# Substitutions at the interface of a nanobody designed against an HK97-gp10 family protein

The starting design was a 124-residue nanobody (VHH) modelled against an HK97-gp10 family putative phage morphogenesis protein from Bacillota. Every structure and binding effect described here was computed, not measured.

Target sequence: MGLNVDFSKLNNKISKLANKANQKNIDKALDKGDIVLKRAMRNEVPKDTGELKRSIGEINRKGKGTKRTSTVGINSDDREVIERGYYQEHGTKRISGKKWMKRASKNSKDKVLEVMAKSLKEDMKDS

Starting design: QLQLVESGGGLVQAGGSLRLSCTASGRINAMGWFRQGPGKEREFVASITRRRGSTYYADSVKGRFTISRDNAKNTLYLQMNSLKSEDTAVYYCAKVFFFFSISGNSINVKAVVWGKGTRVTVSS

Structure prediction before any mutation:
């Protein structure tokens, strides 16, 4: 389970800036979006799961230019931490899921795009 | 740099046993064994975690193989009993992480550092 931070939902004007940006500008924008999403996930993660909270982070970054995507989720070398996160998101046969990752994504969506757009505008302003 | 060195491979008759070892140059929280048979893709065999020692096995080896570790020696073991010809493969030790995959699996295992492998040949 991962939540993507990418450029696909930026408006056309900002997308044109991303097309001109070098990889350092792109990765900086993704880093700023990741910070917002990680914070939102840490705010929504169930309160009794400190290890799960610490396992929130970037699990993958792939692609180039405007197709470059950062995936934020949970990963761990402790499988039980991942299982707890999975069951708390989706639930079990007996217990409804809390959907905390979906909620974090929904609640932070606009802020993620805002910080990414701001980062590109600042980096490309004097180019 | 983390290094993993496997040993214990060899030729064994069907029904026999072998014990594989893997020594790590540093501490690893989750470790596992993978294998690649002739003409096949590399596949998961077993994994074990440091904190609880929780073990997970591929269905094809469950009940026949036992993964274990000695944390003081940074060493991973795979005891392989009741060997079959289909167990013939190069066996790889790996440092692993777990993550949830959207593609329909609940939890996946990802190898992030590989050993060089040790060959096991099971003769019929």
């Amino acid at each position: 389970m991962g939540l993507n931070v990418d450029f696909s939902k930026l408006n056309n004007k900002i997308s044109k800036l991303a097309n001109k940006a070098n990889q350092k500008n792109i990765d900086k924008a993704l880093d700023k979006g990741d910070i917002v999403l990680k914070r939102a996930m840490r705010n929504e993660v169930p309160k009794d799961t400190g290890e799960l909270k610490r396992s929130i982070g970037e699990i993958n970054r792939k692609g180039k230019g405007t197709k470059r995507t950062s995936t934020v989720g949970i990963n761990s070398d402790d499988r039980e931490v991942i299982e707890r996160g999975y069951y708390q998101e989706h639930g079990t046969k007996r217990i409804s899921g809390k959907k905390w990752m979906k909620r974090a994504s929904k609640n932070s969506k606009d802020k993620v795009l805002e910080v990414m757009a701001k980062s590109l505008k600042e980096d490309m302003k004097d180019s | 740099q983390l290094q993993l060195v496997e040993s214990g491979g060899g030729l064994v008759q069907a029904g026999g046993s072998l014990r594989l070892s893997c020594t790590a140059s540093g501490r690893i929280n989750a470790m596992g064994w993978f294998r690649q048979g002739p003409g096949k893709e590399r596949e998961f065999v077993a994994s074990i975690t440091r904190r609880r020692g929780s073990t997970y096995y591929a269905d094809s080896v469950k009940g026949r193989f036992t993964i274990s570790r000695d944390n003081a020696k940074n060493t991973l073991y795979l005891q392989m009993n009741s060997l079959k010809s289909e167990d013939t493969a190069v066996y790889y030790c790996a440092k692993v992480f777990f993550f949830f995959s959207i593609s329909g699996n609940s939890i996946n295992v990802k190898a992030v550092v590989w050993g060089k492998g040790t060959r096991v040949t099971v003769s019929s």

Residues are numbered sequentially along each chain, not by an antibody scheme. The binder sat with its CDR3 loop along a target strand and the helix that follows. Binder Phe97, Phe98 and Phe99 covered target Asn75, Ser76, Asp77 and Arg79, while binder Phe100 reached target Met1 and Tyr86, and binder Ile107 rested on the helix. Outside this loop, binder Arg51 and Arg52 paired with acidic target side chains, and binder Ala30 and Tyr56 touched target Asp77 and Arg79, respectively. Each step altered the best binder so far, called the template, and was compared with it.

1. F98N and F100Y were made together. Binder Phe98 had shared a backbone hydrogen bond with target Ser76 and lain against Asp77 and Arg79; binder Phe100 had bonded to the backbone of target Met1 and touched Tyr86. Predicted affinity stood below that of the template, which was kept. No reliable pose emerged, so the loss of ring packing at position 98 was only a possible cause.

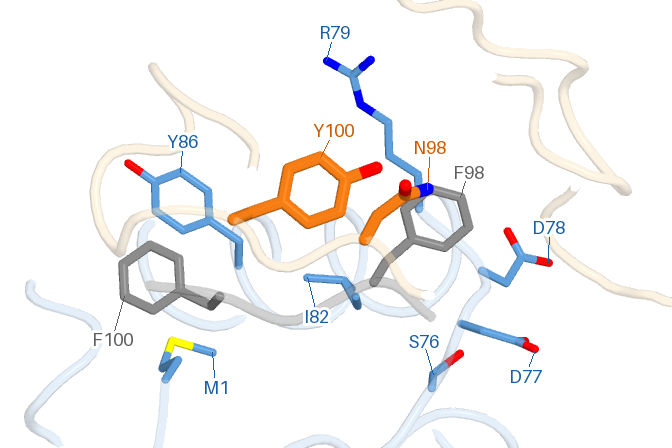
F98N and F100Y near target Met1, Ser76, Arg79 and Tyr86, with old side chains in gray, new ones in orange and target residues in blue. Throughout, dashed lines are the polar contacts of just the one model drawn; only those that persist from model to model count as bonds in the text.

2. F97N replaced a ring resting on target Ser76, and K110R a lysine with no lasting target contact. With this pair, the target was expected to be held more tightly, and the variant became the template. Binder Asn97 hydrogen-bonded to target Asn75 and touched Ser76 and Asp77, while binder Arg110 bonded to the backbone of target Ile59. An amide plausibly suited this polar patch, and arginine offered longer reach, but their contributions could not be separated.

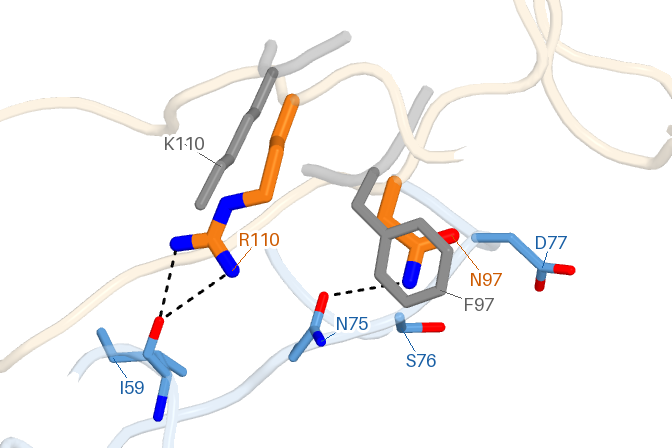
F97N and K110R with target Ile59, Asn75, Ser76 and Asp77.

3. R51Y removed an arginine that, in the template, formed salt bridges with target Asp78 and Glu80. When assessed, the modelled binder performed like the template, and the substitution was not adopted. Binder Tyr51 found no stable partner, which suggested that these bridges added little net benefit, as is common for charges exposed to water.

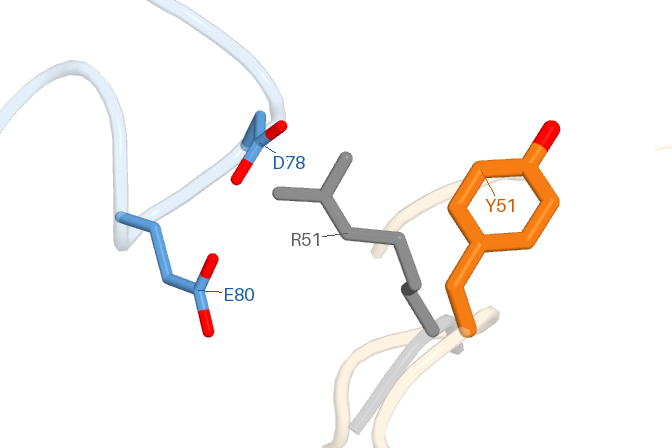
R51Y beside target Asp78 and Glu80.

4. A30H enlarged an alanine lying against target Asp77, and R52S shortened an arginine that packed and formed a salt bridge with target Glu80. Computed affinity fell far below that of the template, and both were discarded. The variant could not be placed with confidence. Crowding at position 30 and loss of the charge pair were both plausible causes.

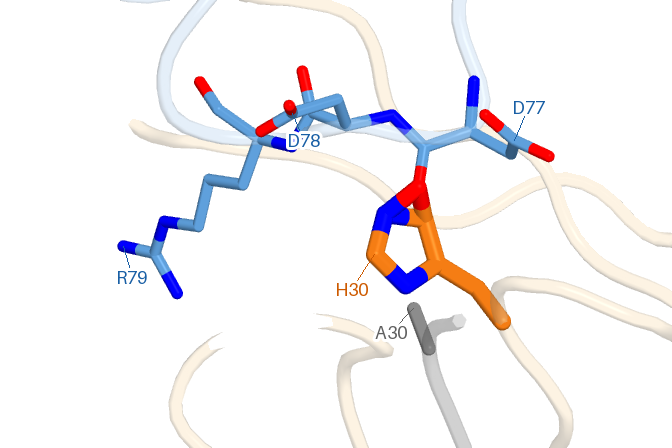
A30H beside target Asp77, Asp78 and Arg79.

5. R52N and F98E changed the binder's partner for target Glu80 and its ring over target Asp77 and Arg79. Had they been adopted, the predicted hold on the target would have been much weaker. No dependable pose was available to explain this, although a glutamate near target Asp77 and Asp78 might have added repulsion to the loss of aromatic packing.

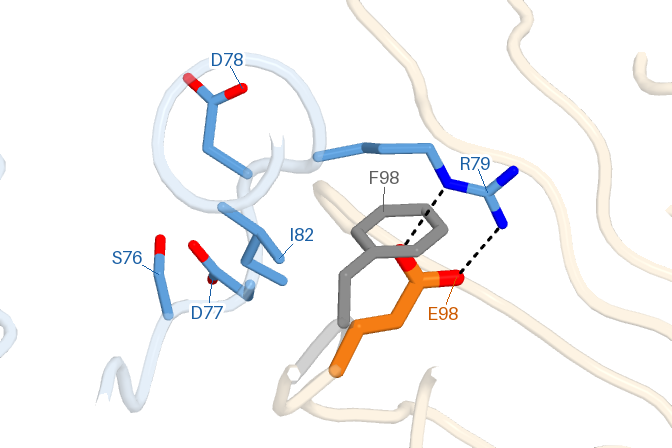
F98E with target Ser76 to Arg79 and Ile82.

6. F98Q replaced the same ring, and R110L the arginine bonded to the backbone of target Ile59. In the prediction, this binder underperformed the template by a wide margin and was set aside. Its pose was uncertain, but a leucine side chain cannot donate a hydrogen bond and glutamine lacks a broad hydrophobic face, so either could have contributed.

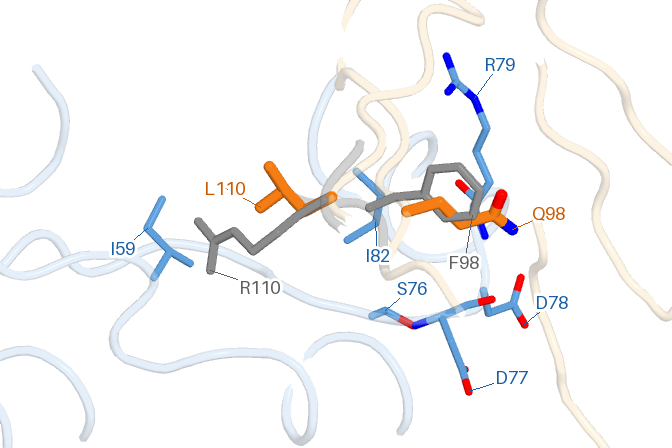
F98Q and R110L, laid onto the earlier design's pose, with target Ile59, Ser76 to Arg79 and Ile82.

7. N29D altered an asparagine hydrogen-bonded to target Asp77, and R52D reversed the charge facing target Glu80. Predicted affinity stood far below the template's, and neither was kept. The model gave no trustworthy placement. Repulsion between the new carboxylates and this acidic target surface was a reasonable inference.

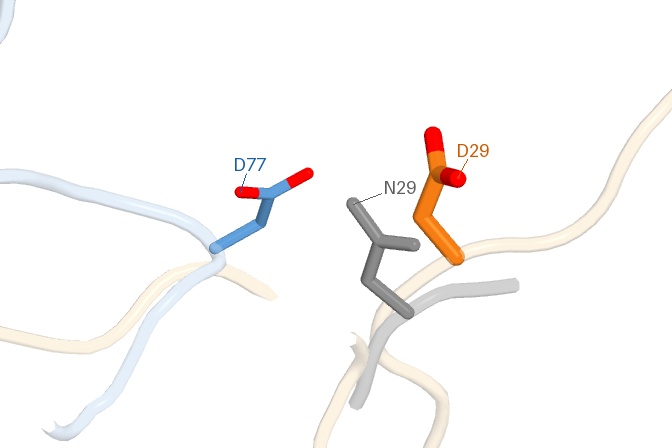
N29D beside target Asp77.

8. R52N, again replacing the salt bridge partner of target Glu80, was paired with S101G, at a serine that only grazed target Gly2, Ile59, Thr71 and Val72. The target was predicted to be held more tightly, and both entered the template. Binder Asn52 hydrogen-bonded to target Glu80, and binder Gly101 lightly met target Ile59, Gly73 and Met101. Glycine may have helped the loop settle along the strand, though its effect was not isolated. The tolerance of binder Asn52 here pointed to F98E as the likelier problem in step 5.

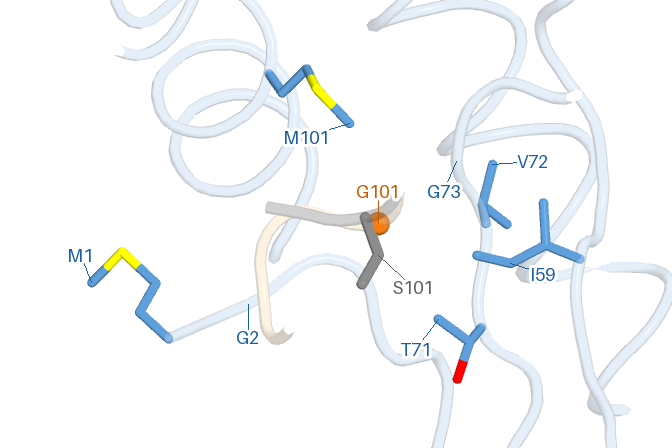
S101G among target Gly2, Ile59, Thr71 to Gly73 and Met101.

9. N52R returned arginine to the position hydrogen-bonded to target Glu80, and F98Y added a hydroxyl to the ring then touching target Asp77, Arg79 and Ile82. The modelled binder outperformed the template and replaced it. Binder Arg52 regained its salt bridge, while binder Tyr98 kept the backbone bond to target Ser76 and lay against Arg79 and Ile82. The restored charge pair, the more polar ring, or both could have been responsible.

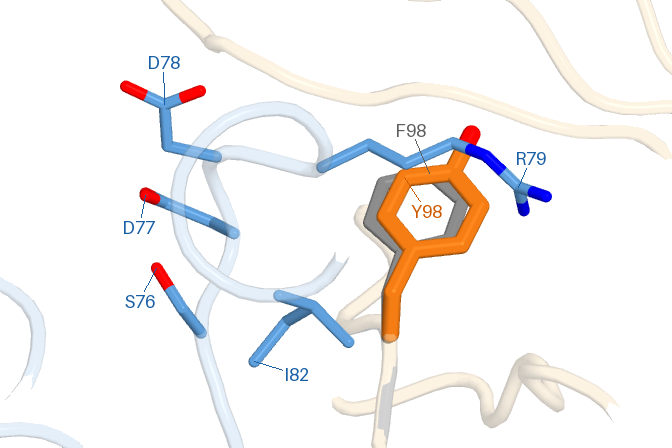
F98Y with target Ser76 to Arg79 and Ile82.

10. K95Y replaced a lysine in marginal contact with target Asp77, and R110V the arginine bonded to target Ile59. Computed affinity lay far below that of the template, which stayed unchanged. Neither new residue engaged the target consistently, and new salt bridges from binder Arg50 to target Asp77 and Asp78 did not compensate. As in step 6, loss of the Arg110 bond from the binder was a candidate cause, but the accompanying substitution could also have mattered.

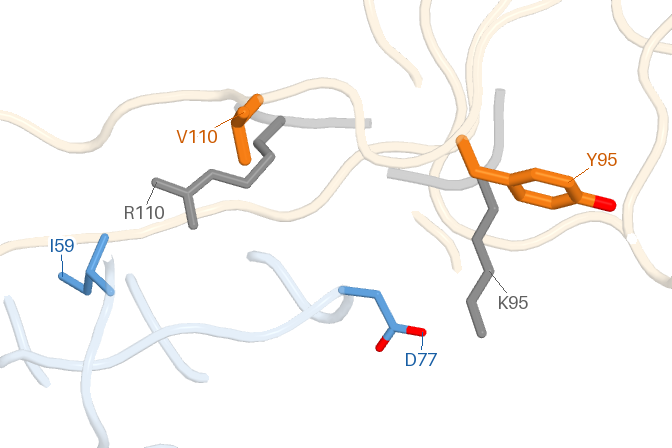
K95Y and R110V with target Ile59 and Asp77.

11. S103G removed a side chain that merely brushed target Met1. With this substitution alone, a tighter hold was predicted, and it was carried forward. Binder Gly103 itself scarcely met target Leu3, but the neighbouring binder Ile102 now packed against target Leu37 and Met41 and made a backbone hydrogen bond with Val72. Glycine probably permitted a turn that seated the isoleucine in this hydrophobic site.

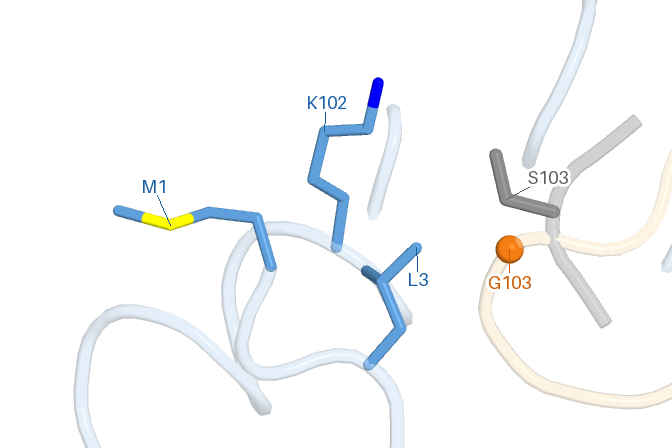
S103G near target Met1, Leu3 and Lys102.

12. G104I placed a branched side chain on a glycine that made a backbone hydrogen bond to target His90. On assessment, the binder was predicted to underperform the template, so glycine was retained. Binder Ile104 lacked that bond and only skimmed target Ile59. Binder Ile102 also left target Leu37, Met41 and Val72 for Gly2, Glu89 and Lys102, suggesting that the bulkier, less flexible residue had reshaped the loop tip.

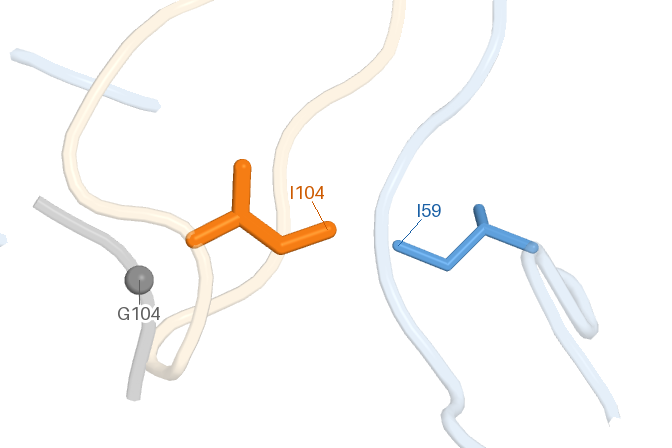
G104I beside target Ile59.

13. I107P changed an isoleucine lying across Arg79, Ile82, Glu83 and Tyr86 of the target helix. Predicted affinity stood far below that of the template, and proline was rejected. Binder Pro107 reached only target Ile82 and Glu83, and binder Ile102 lost its packing with target Leu37 and Met41. Proline likely both covered less of the helix and constrained the loop backbone.

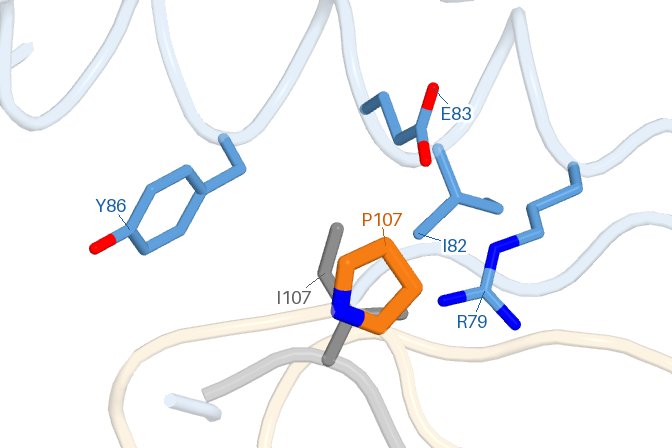
I107P against target Arg79, Ile82, Glu83 and Tyr86.

14. N29D and R52G altered the binder's hydrogen bond partner for target Asp77 and its salt bridge partner for target Glu80. The target was expected to be held far more weakly, and neither was adopted. Binder Asp29 sat close to the like charge of target Asp77, binder Gly52 made no persistent contact, and binder Arg51 lost a bridge to target Glu80. This supported the electrostatic reading of step 7 without separating the substitutions.

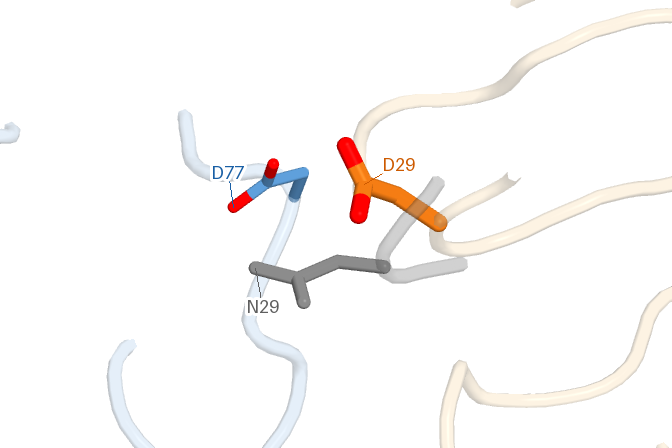
N29D next to target Asp77.

15. I102T replaced the isoleucine nestled among target Leu3, Leu37, Met41, Val72 and Met101, and S106R a serine at the edge of target Tyr86. The modelled binder underperformed the template and was not retained. Binder Thr102 packed only against target Leu3, binder Arg106 remained peripheral, and binder Gly104 lost its bond to target His90. The contacts suggested that threonine was too small and polar for the site, although it was not tested alone.

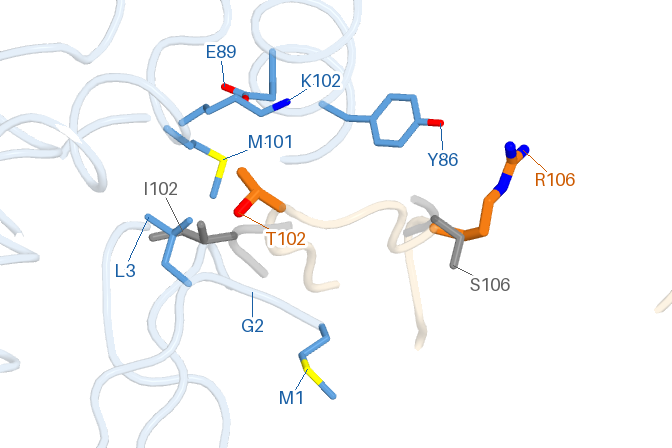
I102T and S106R with target Leu3, Tyr86, Glu89 and Met101.

16. K95Y, at the lysine just reaching target Asp77, was combined with G101W, at a glycine lightly touching target Ile59, Thr71 to Gly73 and Met101. Computed affinity stood far below that of the template, which was kept. Binder Tyr95 had no stable contact, binder Trp101 leaned on target Thr71, and binder Tyr98 lost its packing with target Ile82. The indole may have displaced the loop, but K95Y, shared with step 10, was also suspect.

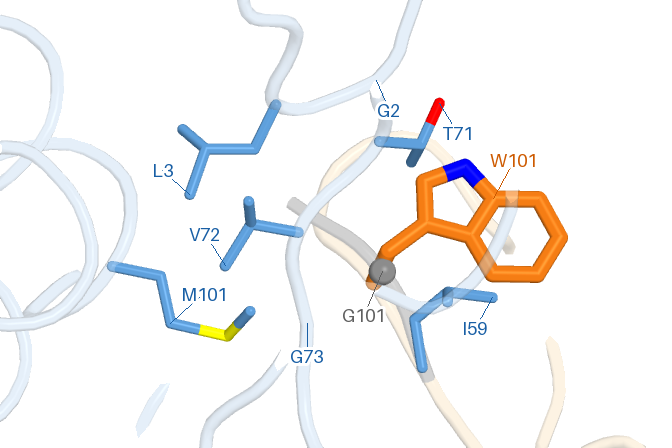
G101W among target Leu3, Ile59, Thr71 to Gly73 and Met101.

The best design overall was that of step 11, which differed from the start by F97N, F98Y, S101G, S103G and K110R. It was predicted to bind far better than the starting design, and its interface was modelled with confidence.

Final design: QLQLVESGGGLVQAGGSLRLSCTASGRINAMGWFRQGPGKEREFVASITRRRGSTYYADSVKGRFTISRDNAKNTLYLQMNSLKSEDTAVYYCAKVNYFFGIGGNSINVRAVVWGKGTRVTVSS

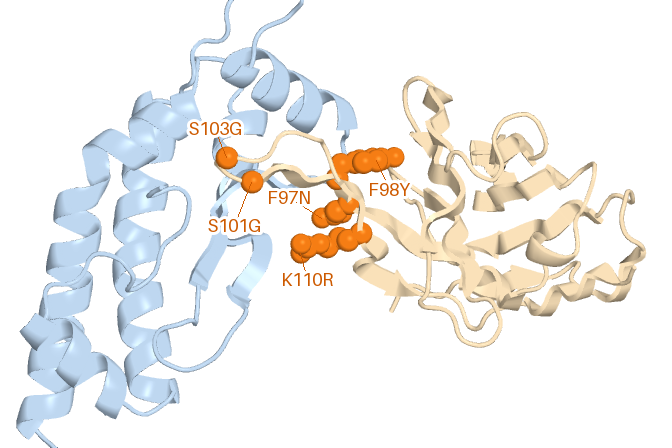
The whole final complex, with the target in pale blue, the binder in pale orange and side chains that differ from the start as orange spheres.

The predictions favored a CDR3 that ran along the target strand, with backbone hydrogen bonds from binder Tyr98, Phe100 and Ile102 to target Ser76, Ile74 and Val72, respectively. The preferred binder had aromatic rings at 98 and 100, isoleucine at 102 for the hydrophobic site around target Leu37 and Met41, and isoleucine at 107 across the helix. Glycines at binder positions 103 and 104, and perhaps 101, appeared to make this fit possible.

Around that core, the predictions favored hydrogen bond donors and positive charge: binder Asn29 for target Asp77, binder Asn97 for target Asn75, binder Arg110 for the backbone of target Ile59, and binder Arg52 for target Glu80. Asparagine was tolerated at binder position 52, as was tyrosine at 51. Single substitutions argued against a bulky residue at binder position 104 and proline at 107. Paired substitutions argued, less directly, against acidic residues facing target Asp77 to Glu80 and, in the binder, against a non-aromatic residue at 98, a small polar one at 102, an aliphatic one at 110, or rings at 30, 95 and 101.